Side-chain choices for a nanobody against a CdiI immunity protein

The surface this nanobody covers is a patch of helices and adjoining loops, where aromatic and aliphatic side chains lie among charged ones. It belongs to a CdiI immunity protein domain-containing protein from Microbacterium hydrocarbonoxydans. All structures here are models, and every effect on binding is calculated rather than measured.

Target sequence: MLRALVTWDGDPAQLTRELLSSPPFVRSGLVVLRLQDIDAAIRRFVSGRASAEDLADWAECVHTVEDIDLDDAARDLIAQALFELSTPELFGSMEDISTSLLRRISSS

Starting nanobody sequence: EVQLVESGGGLVQAGGSLRLSCVASGIILEDKVMAWYRQPPGNERDWVATIFGDKTKYADSVKGRFTVSRDNAKNTLYLQMNSLEPEDTATYYCWDWARRIWGQGTLVTVSS

Co-folded model of the target and the binder:
């Protein structure tokens, strides 16, 4: 279920509810969120396969599950991306946020 | 090596104020996505506020009463809590989004 959430293989809200209703997780490092997962989620929105709301919900859900570890090589950029995507009202349109993040990911 | 240490909690009367501190070592907070959470006795941890650069976001239950800020010279995150209510009683934690670590927590008790 952690991998399915990270790769957006299903409804993020449903996956998160199932994960959070389980007994307390200990951080294991089993599932790592990487820049390529952020890139893929953004491209789902850019290609029209997901709405801006869907992308924001995915980012919020992924952030909420503490058992998902972040790739050491890109921890700060991943955290920034999750915050920007989940709170677009602070940063602008999802289109502009997505364009900026894709550029930052490609140059990292 | 990264550590977050909360302090400033205590017993306060309803309507009072407290300022919590979170001192970081092993990272520089200036460009980090940081948050405050709280855990009321016998309950799950609840999100309180997040700060990244000059952007802040607050839970509805604390909007207008709590202010998150950062002193870069001291590498310290603050939570100013005003107009405290008994339901604000909790252990307060700071949280680093990127490293996904908690501090030890500081207990705030608001008496009616």
């Amino acid at each position: 279920m952690l991998r399915a959430l990270v790769t957006w293989d299903g409804d993020p809200a449903q996956l998160t509810r199932e994960l959070l209703s389980s007994p307390p997780f200990v951080r294991s490092g089993l599932v790592v969120l990487r820049l390529q997962d952020i890139d893929a989620a953004i491209r789902r929105f850019v290609s029209g396969r997901a709405s801006a709301e869907d992308l924001a919900d995915w980012a919020e859900c992924v952030h909420t599950v503490e058992d998902i570890d972040l790739d050491d090589a890109a921890r700060d950029l991943i955290a920034q991306a999750l915050f920007e995507l989940s709170t677009p009202e602070l940063f602008g349109s999802m289109e502009d946020i997505s364009t900026s993040l894709l550029r930052r990911i490609s140059s990292s | 090596e990264v550590q977050l240490v909360e302090s400033g909690g205590g017993l306060v009367q309803a309507g009072g104020s407290l300022r919590l501190s979170c001192v970081a070592s092993g990272i520089i907070l200036e460009d980090k996505v940081m948050a405050w959470y709280r855990q009321p006795p016998g309950n799950e941890r609840d999100w309180v506020a997040t700060i990244f650069g000059d952007k802040t976001k607050y839970a509805d239950s604390v909007k207008g009463r709590f202010t998150v800020s950062r002193d870069n010279a001291k590498n310290t995150l603050y939570l100013q809590m005003n107009s405290l209510e008994p339901e604000d009683t909790a252990t307060y934690y700071c949280w680093d989004w990127a490293r996904r670590i908690w501090g030890q927590g500081t207990l705030v008790t608001v008496s009616s």

Numbering runs sequentially along each chain and follows no antibody scheme. Each candidate makes one or more replacements in the current lead, the best nanobody so far, and is compared with it.

The first candidate, K55L in CDR2, comes out far behind in the prediction. The binder's Lys55 lies against the target's Leu90 and Phe91 and hydrogen-bonds to the Leu90 backbone. Leucine keeps only the Phe91 contact. Lysine probably suits this spot because it combines a greasy stem with a polar tip.

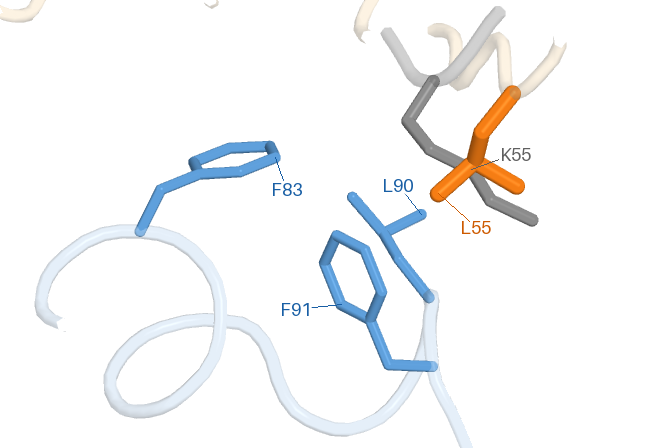
K55L beside the target's Phe83, Leu90 and Phe91, with the old side chain gray, the new one orange and target residues blue. In every panel, a dashed line is a polar contact in that particular model; the text goes by what most predictions agree on, which may be fewer bonds.

A98G, in CDR3, is predicted to be neutral, and the lead stays. Glycine gives up alanine's packing against the target's Arg75 and Asp76 but retains the backbone hydrogen bond to Arg75, so the methyl group appears to add little.

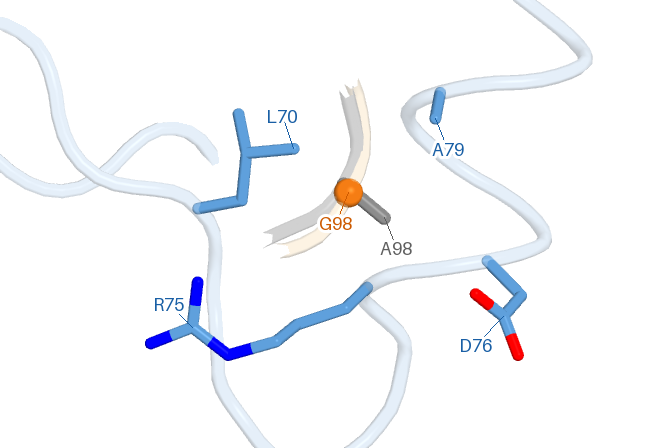
A98G with the target's Leu70, Arg75, Asp76 and Ala79.

With R100D in CDR3, the modelled interface deteriorates sharply. The binder's Arg100 rests on the target's Leu70 and hydrogen-bonds to the backbone of His63, Val65 and Ile68. Aspartate makes no lasting contact. It is short and cannot donate hydrogen bonds to backbone carbonyls, which likely explains the loss.

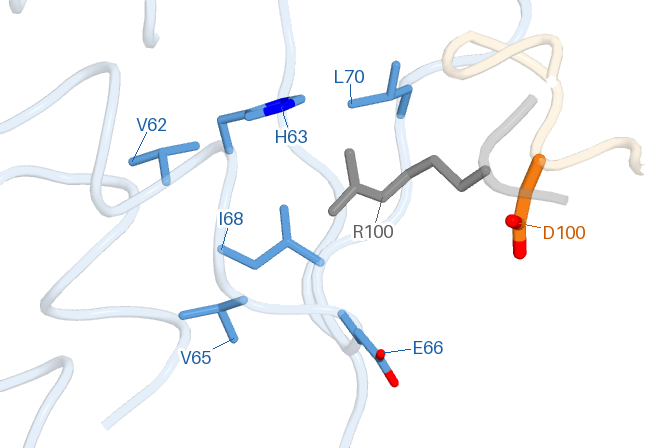
R100D with the target's Val62, His63, Val65, Glu66, Ile68 and Leu70.

Combining T50V and K55E in CDR2 gives a much poorer predicted binder. In the lead, Thr50 touches the target's Phe83 and Lys55 engages its Leu90 and Phe91. The candidate has no reliable placement on the target, so its contacts cannot be read. Glutamate lacks lysine's donor group, but either replacement could be responsible.

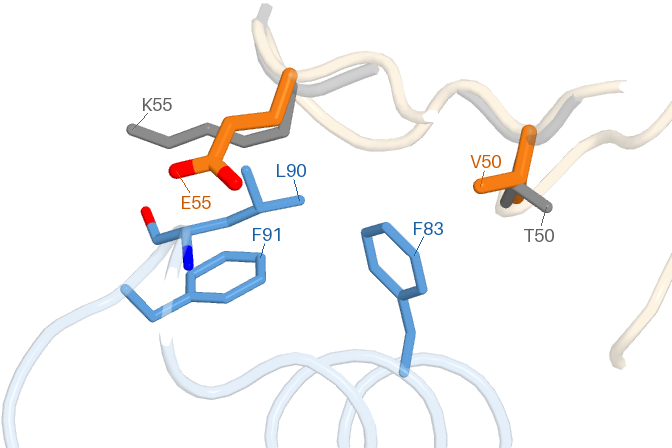
K55E and T50V laid onto the lead's pose, near the target's Phe83, Leu90 and Phe91.

F52G, also in CDR2, comes out about level in the prediction and is not kept. The binder's Phe52 sits against the target's Gln80, Phe83 and Phe91, which glycine hardly reaches. The binder's Trp97 gains a hydrogen bond to the target's His63, but other contacts with Phe83 and Leu90 vanish. The contacts do not explain why removing the ring costs so little.

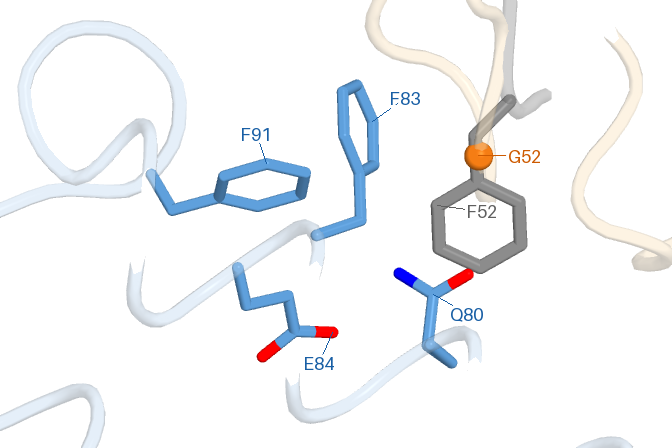
F52G with the target's Gln80, Phe83, Glu84 and Phe91.

K32V in CDR1 together with F52K is predicted to be strongly deleterious. No dependable binding arrangement emerges. Valine cannot reproduce the salt bridge from the binder's Lys32 to the target's Asp76, and lysine at 52 would bring a charge near the target's aromatic rings. Their separate effects are unknown.

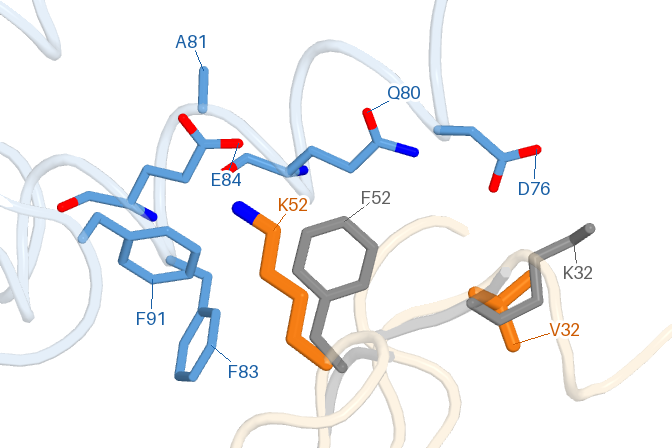
F52K and K32V laid onto the lead's pose, with the target's Asp76, Gln80, Ala81, Phe83, Glu84 and Phe91.

The candidate carrying D31S in CDR1 and R100H falls far behind in the prediction. The binder's Asp31 only grazes the target's Gln80, whereas Ser31 makes a backbone hydrogen bond to it. His100, however, merely brushes the target's loop around Ile68, losing arginine's backbone bonds. That loss is the likelier cause, given R100D, though this pair does not isolate it.

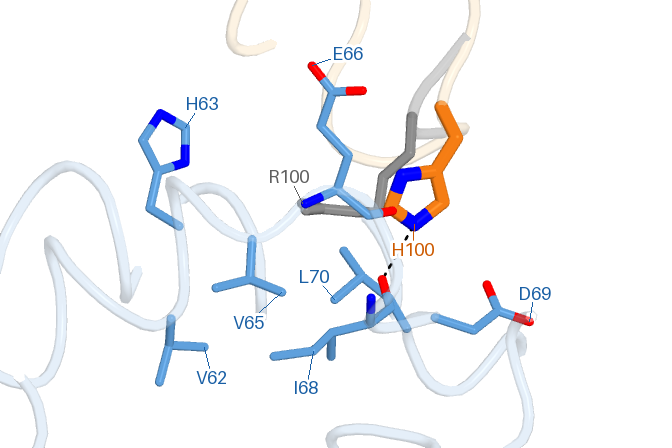
R100H with the target's Val62, His63, Val65, Glu66, Ile68, Asp69 and Leu70.

W97Y in CDR3 is predicted to be neutral, leaving the lead unchanged. Tryptophan spans the target's His63, Ala79, Leu82 and Phe83. Tyrosine contacts only His63 but adds a hydrogen bond to it, which may offset the smaller footprint.

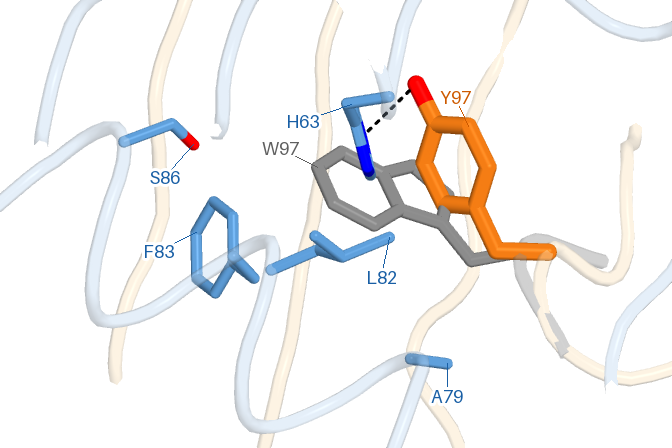
W97Y with the target's His63, Ala79, Leu82, Phe83 and Ser86.

K57E in CDR2 yields a poorer predicted binder. The binder's Lys57 leans on the target's Thr87 and forms a salt bridge with Glu89. Glutamate puts a negative charge beside that same acid, presumably turning attraction into repulsion.

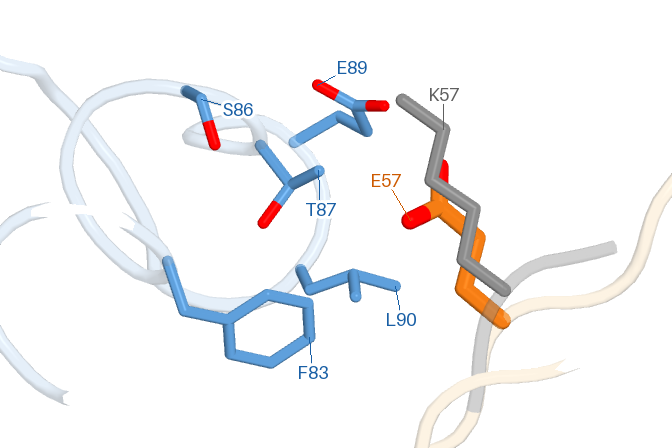
K57E with the target's Phe83, Ser86, Thr87, Glu89 and Leu90.

The modelled interface deteriorates greatly with V33R in CDR1. The binder's Val33 nestles against the target's Ala79, Gln80 and Phe83. With arginine, no trustworthy complex is obtained, plausibly because a long, charged side chain cannot fit this close, largely nonpolar spot.

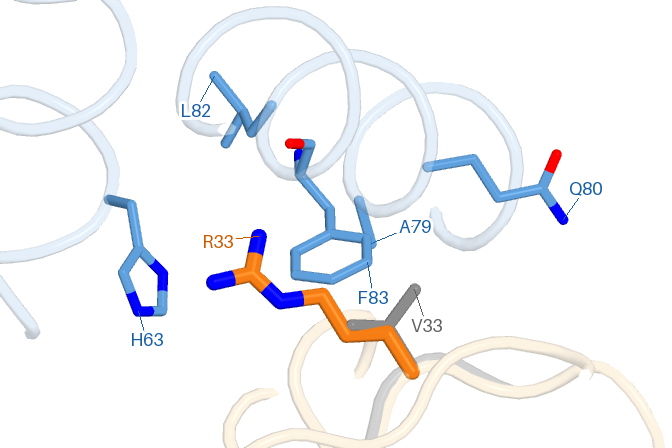
V33R laid onto the lead's pose, with the target's His63, Ala79, Gln80, Leu82 and Phe83.

R99K in CDR3 comes out behind in the prediction. Arginine forms a salt bridge with the target's Asp76, whereas lysine loses it and lies near the target's positive Arg75. Preserving charge does not preserve geometry, and arginine's broader tip may reach the acid more easily.

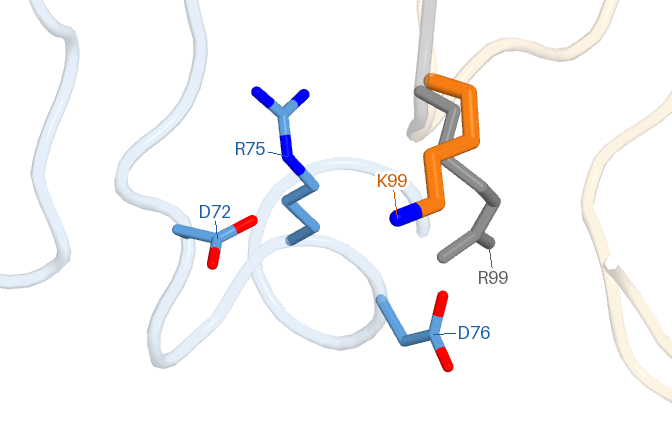
R99K with the target's Asp72, Arg75 and Asp76.

K32Y with A98H comes out ahead in the prediction and becomes the current lead. The binder's Tyr32 still touches the target's Asp76, without the salt bridge. His98 keeps the backbone bond to the target's Arg75, hydrogen-bonds to Asp76 and packs against Asp76 and Ala79. The binder's Trp95 and Trp97 also gain contacts with the target's His63, while its Val33 loses Ala79 and Gln80. Histidine may take over as the acid's polar partner, but the credit belongs to the pair.

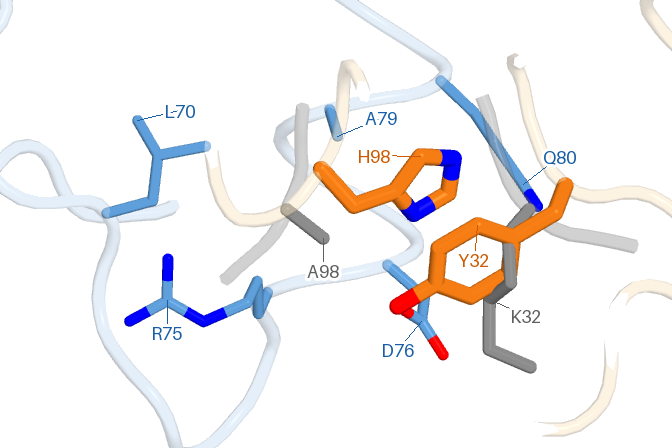
A98H and K32Y with the target's Leu70, Arg75, Asp76, Ala79 and Gln80.

Adding V33I and T50Y improves the modelled interface, and both are carried forward. The binder's Val33, which by now touches only the target's Phe83, becomes an isoleucine that also reaches Gln80. Tyr50 meets Phe83, as threonine did. Larger, uncharged side chains plausibly fill the space around this ring better, though neither is tested alone.

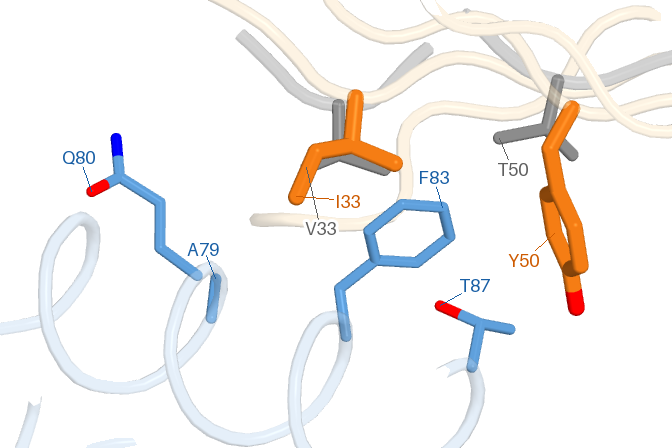
V33I and T50Y with the target's Ala79, Gln80, Phe83 and Thr87.

G53N in CDR2 is predicted to be beneficial and joins the current lead. Neither glycine nor asparagine makes a persistent contact with the target, although the binder's Asp31 regains a backbone hydrogen bond to the target's Gln80 that the preceding lead lacked. An indirect effect on loop shape is possible, but the contacts leave the cause uncertain.

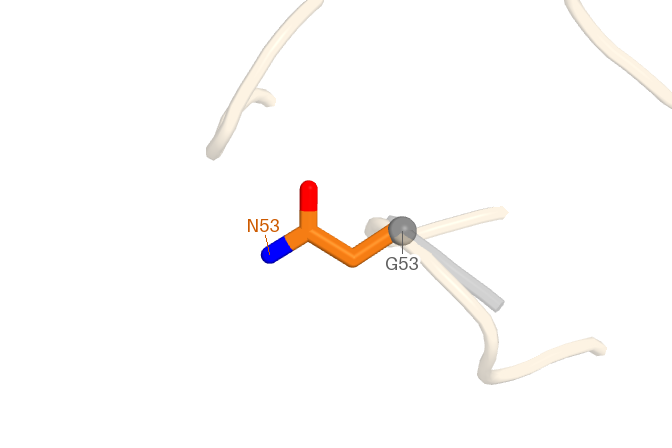
G53N, with no target residue close enough to be drawn.

Y50K with R100I makes a much poorer predicted binder, and the lead stands. The binder's Lys50 still touches the target's Phe83 and adds a salt bridge to Glu60. Ile100 keeps the contact with the target's Leu70 but loses arginine's hydrogen bonds, in this lead made to the backbone of Val62, His63 and Ile68. The nanobody also shifts on the target. The result fits the earlier losses at position 100, although Lys50 may contribute.

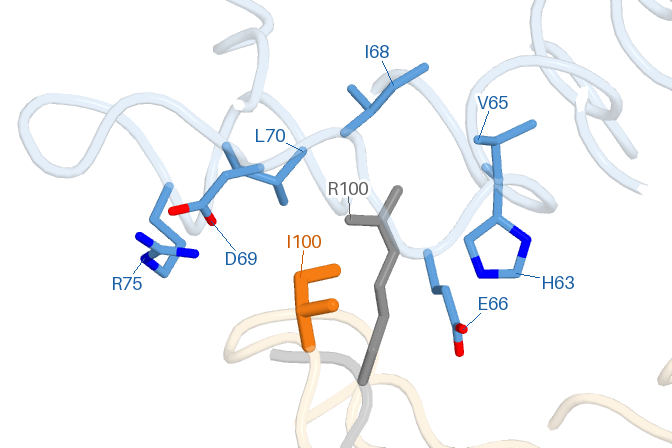
R100I with the target's His63, Val65, Glu66, Ile68, Asp69, Leu70 and Arg75.

F52L with K55D is predicted to be highly deleterious and is dropped. The lead's Phe52 and Lys55 both touch the target's Phe91, but this candidate has no credible docked arrangement. Since glycine is tolerated at 52, suspicion falls on losing Lys55 and its bond to the target's Leu90 backbone, though the pair cannot settle it.

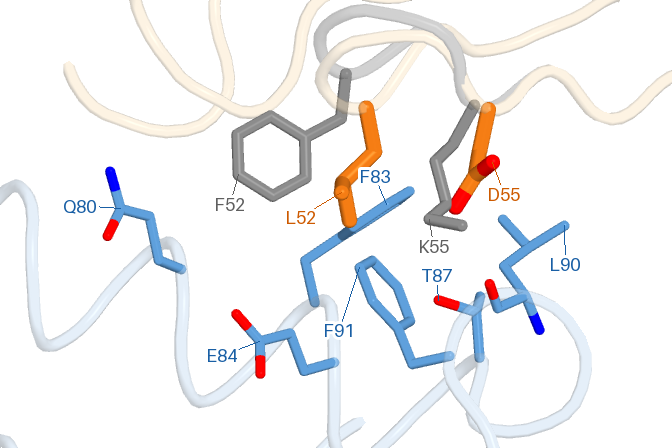
F52L and K55D laid onto the lead's pose, with the target's Gln80, Phe83, Glu84, Thr87, Leu90 and Phe91.

The best design overall carries K32Y, V33I, T50Y, G53N and A98H. It is a far better predicted binder than the start, and its interface is modelled with confidence.

Final nanobody sequence: EVQLVESGGGLVQAGGSLRLSCVASGIILEDYIMAWYRQPPGNERDWVAYIFNDKTKYADSVKGRFTVSRDNAKNTLYLQMNSLEPEDTATYYCWDWHRRIWGQGTLVTVSS

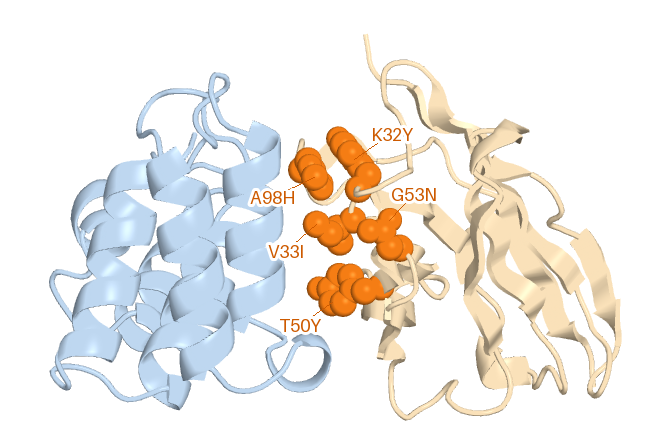
The final complex, with the target pale blue, the binder pale orange and side chains that differ from the start as orange spheres.

The predictions favor long, positive hydrogen-bond donors facing the target's loops: the binder's Arg100 at the backbone around His63 and Ile68, its Lys55 at the Leu90 backbone, and its Lys57 opposite Glu89. Arginine is also preferred to lysine at binder position 99, although in the final model it lies against the target's Arg75 without the original salt bridge.

Across the target's helical face, from His63 to Ala79 and Phe83, the predictions favor uncharged packing: Ile33 with Tyr50, and an aromatic residue at binder position 97. Near the target's Asp76 they favor the binder's His98, introduced with Tyr32, which itself has no steady contact in the final model. Asn53 helps without touching the target, and Phe52 appears less essential than its contacts suggest. They disfavor arginine at 33, an acid at 57, and shorter substitutes for Lys55 or Arg100.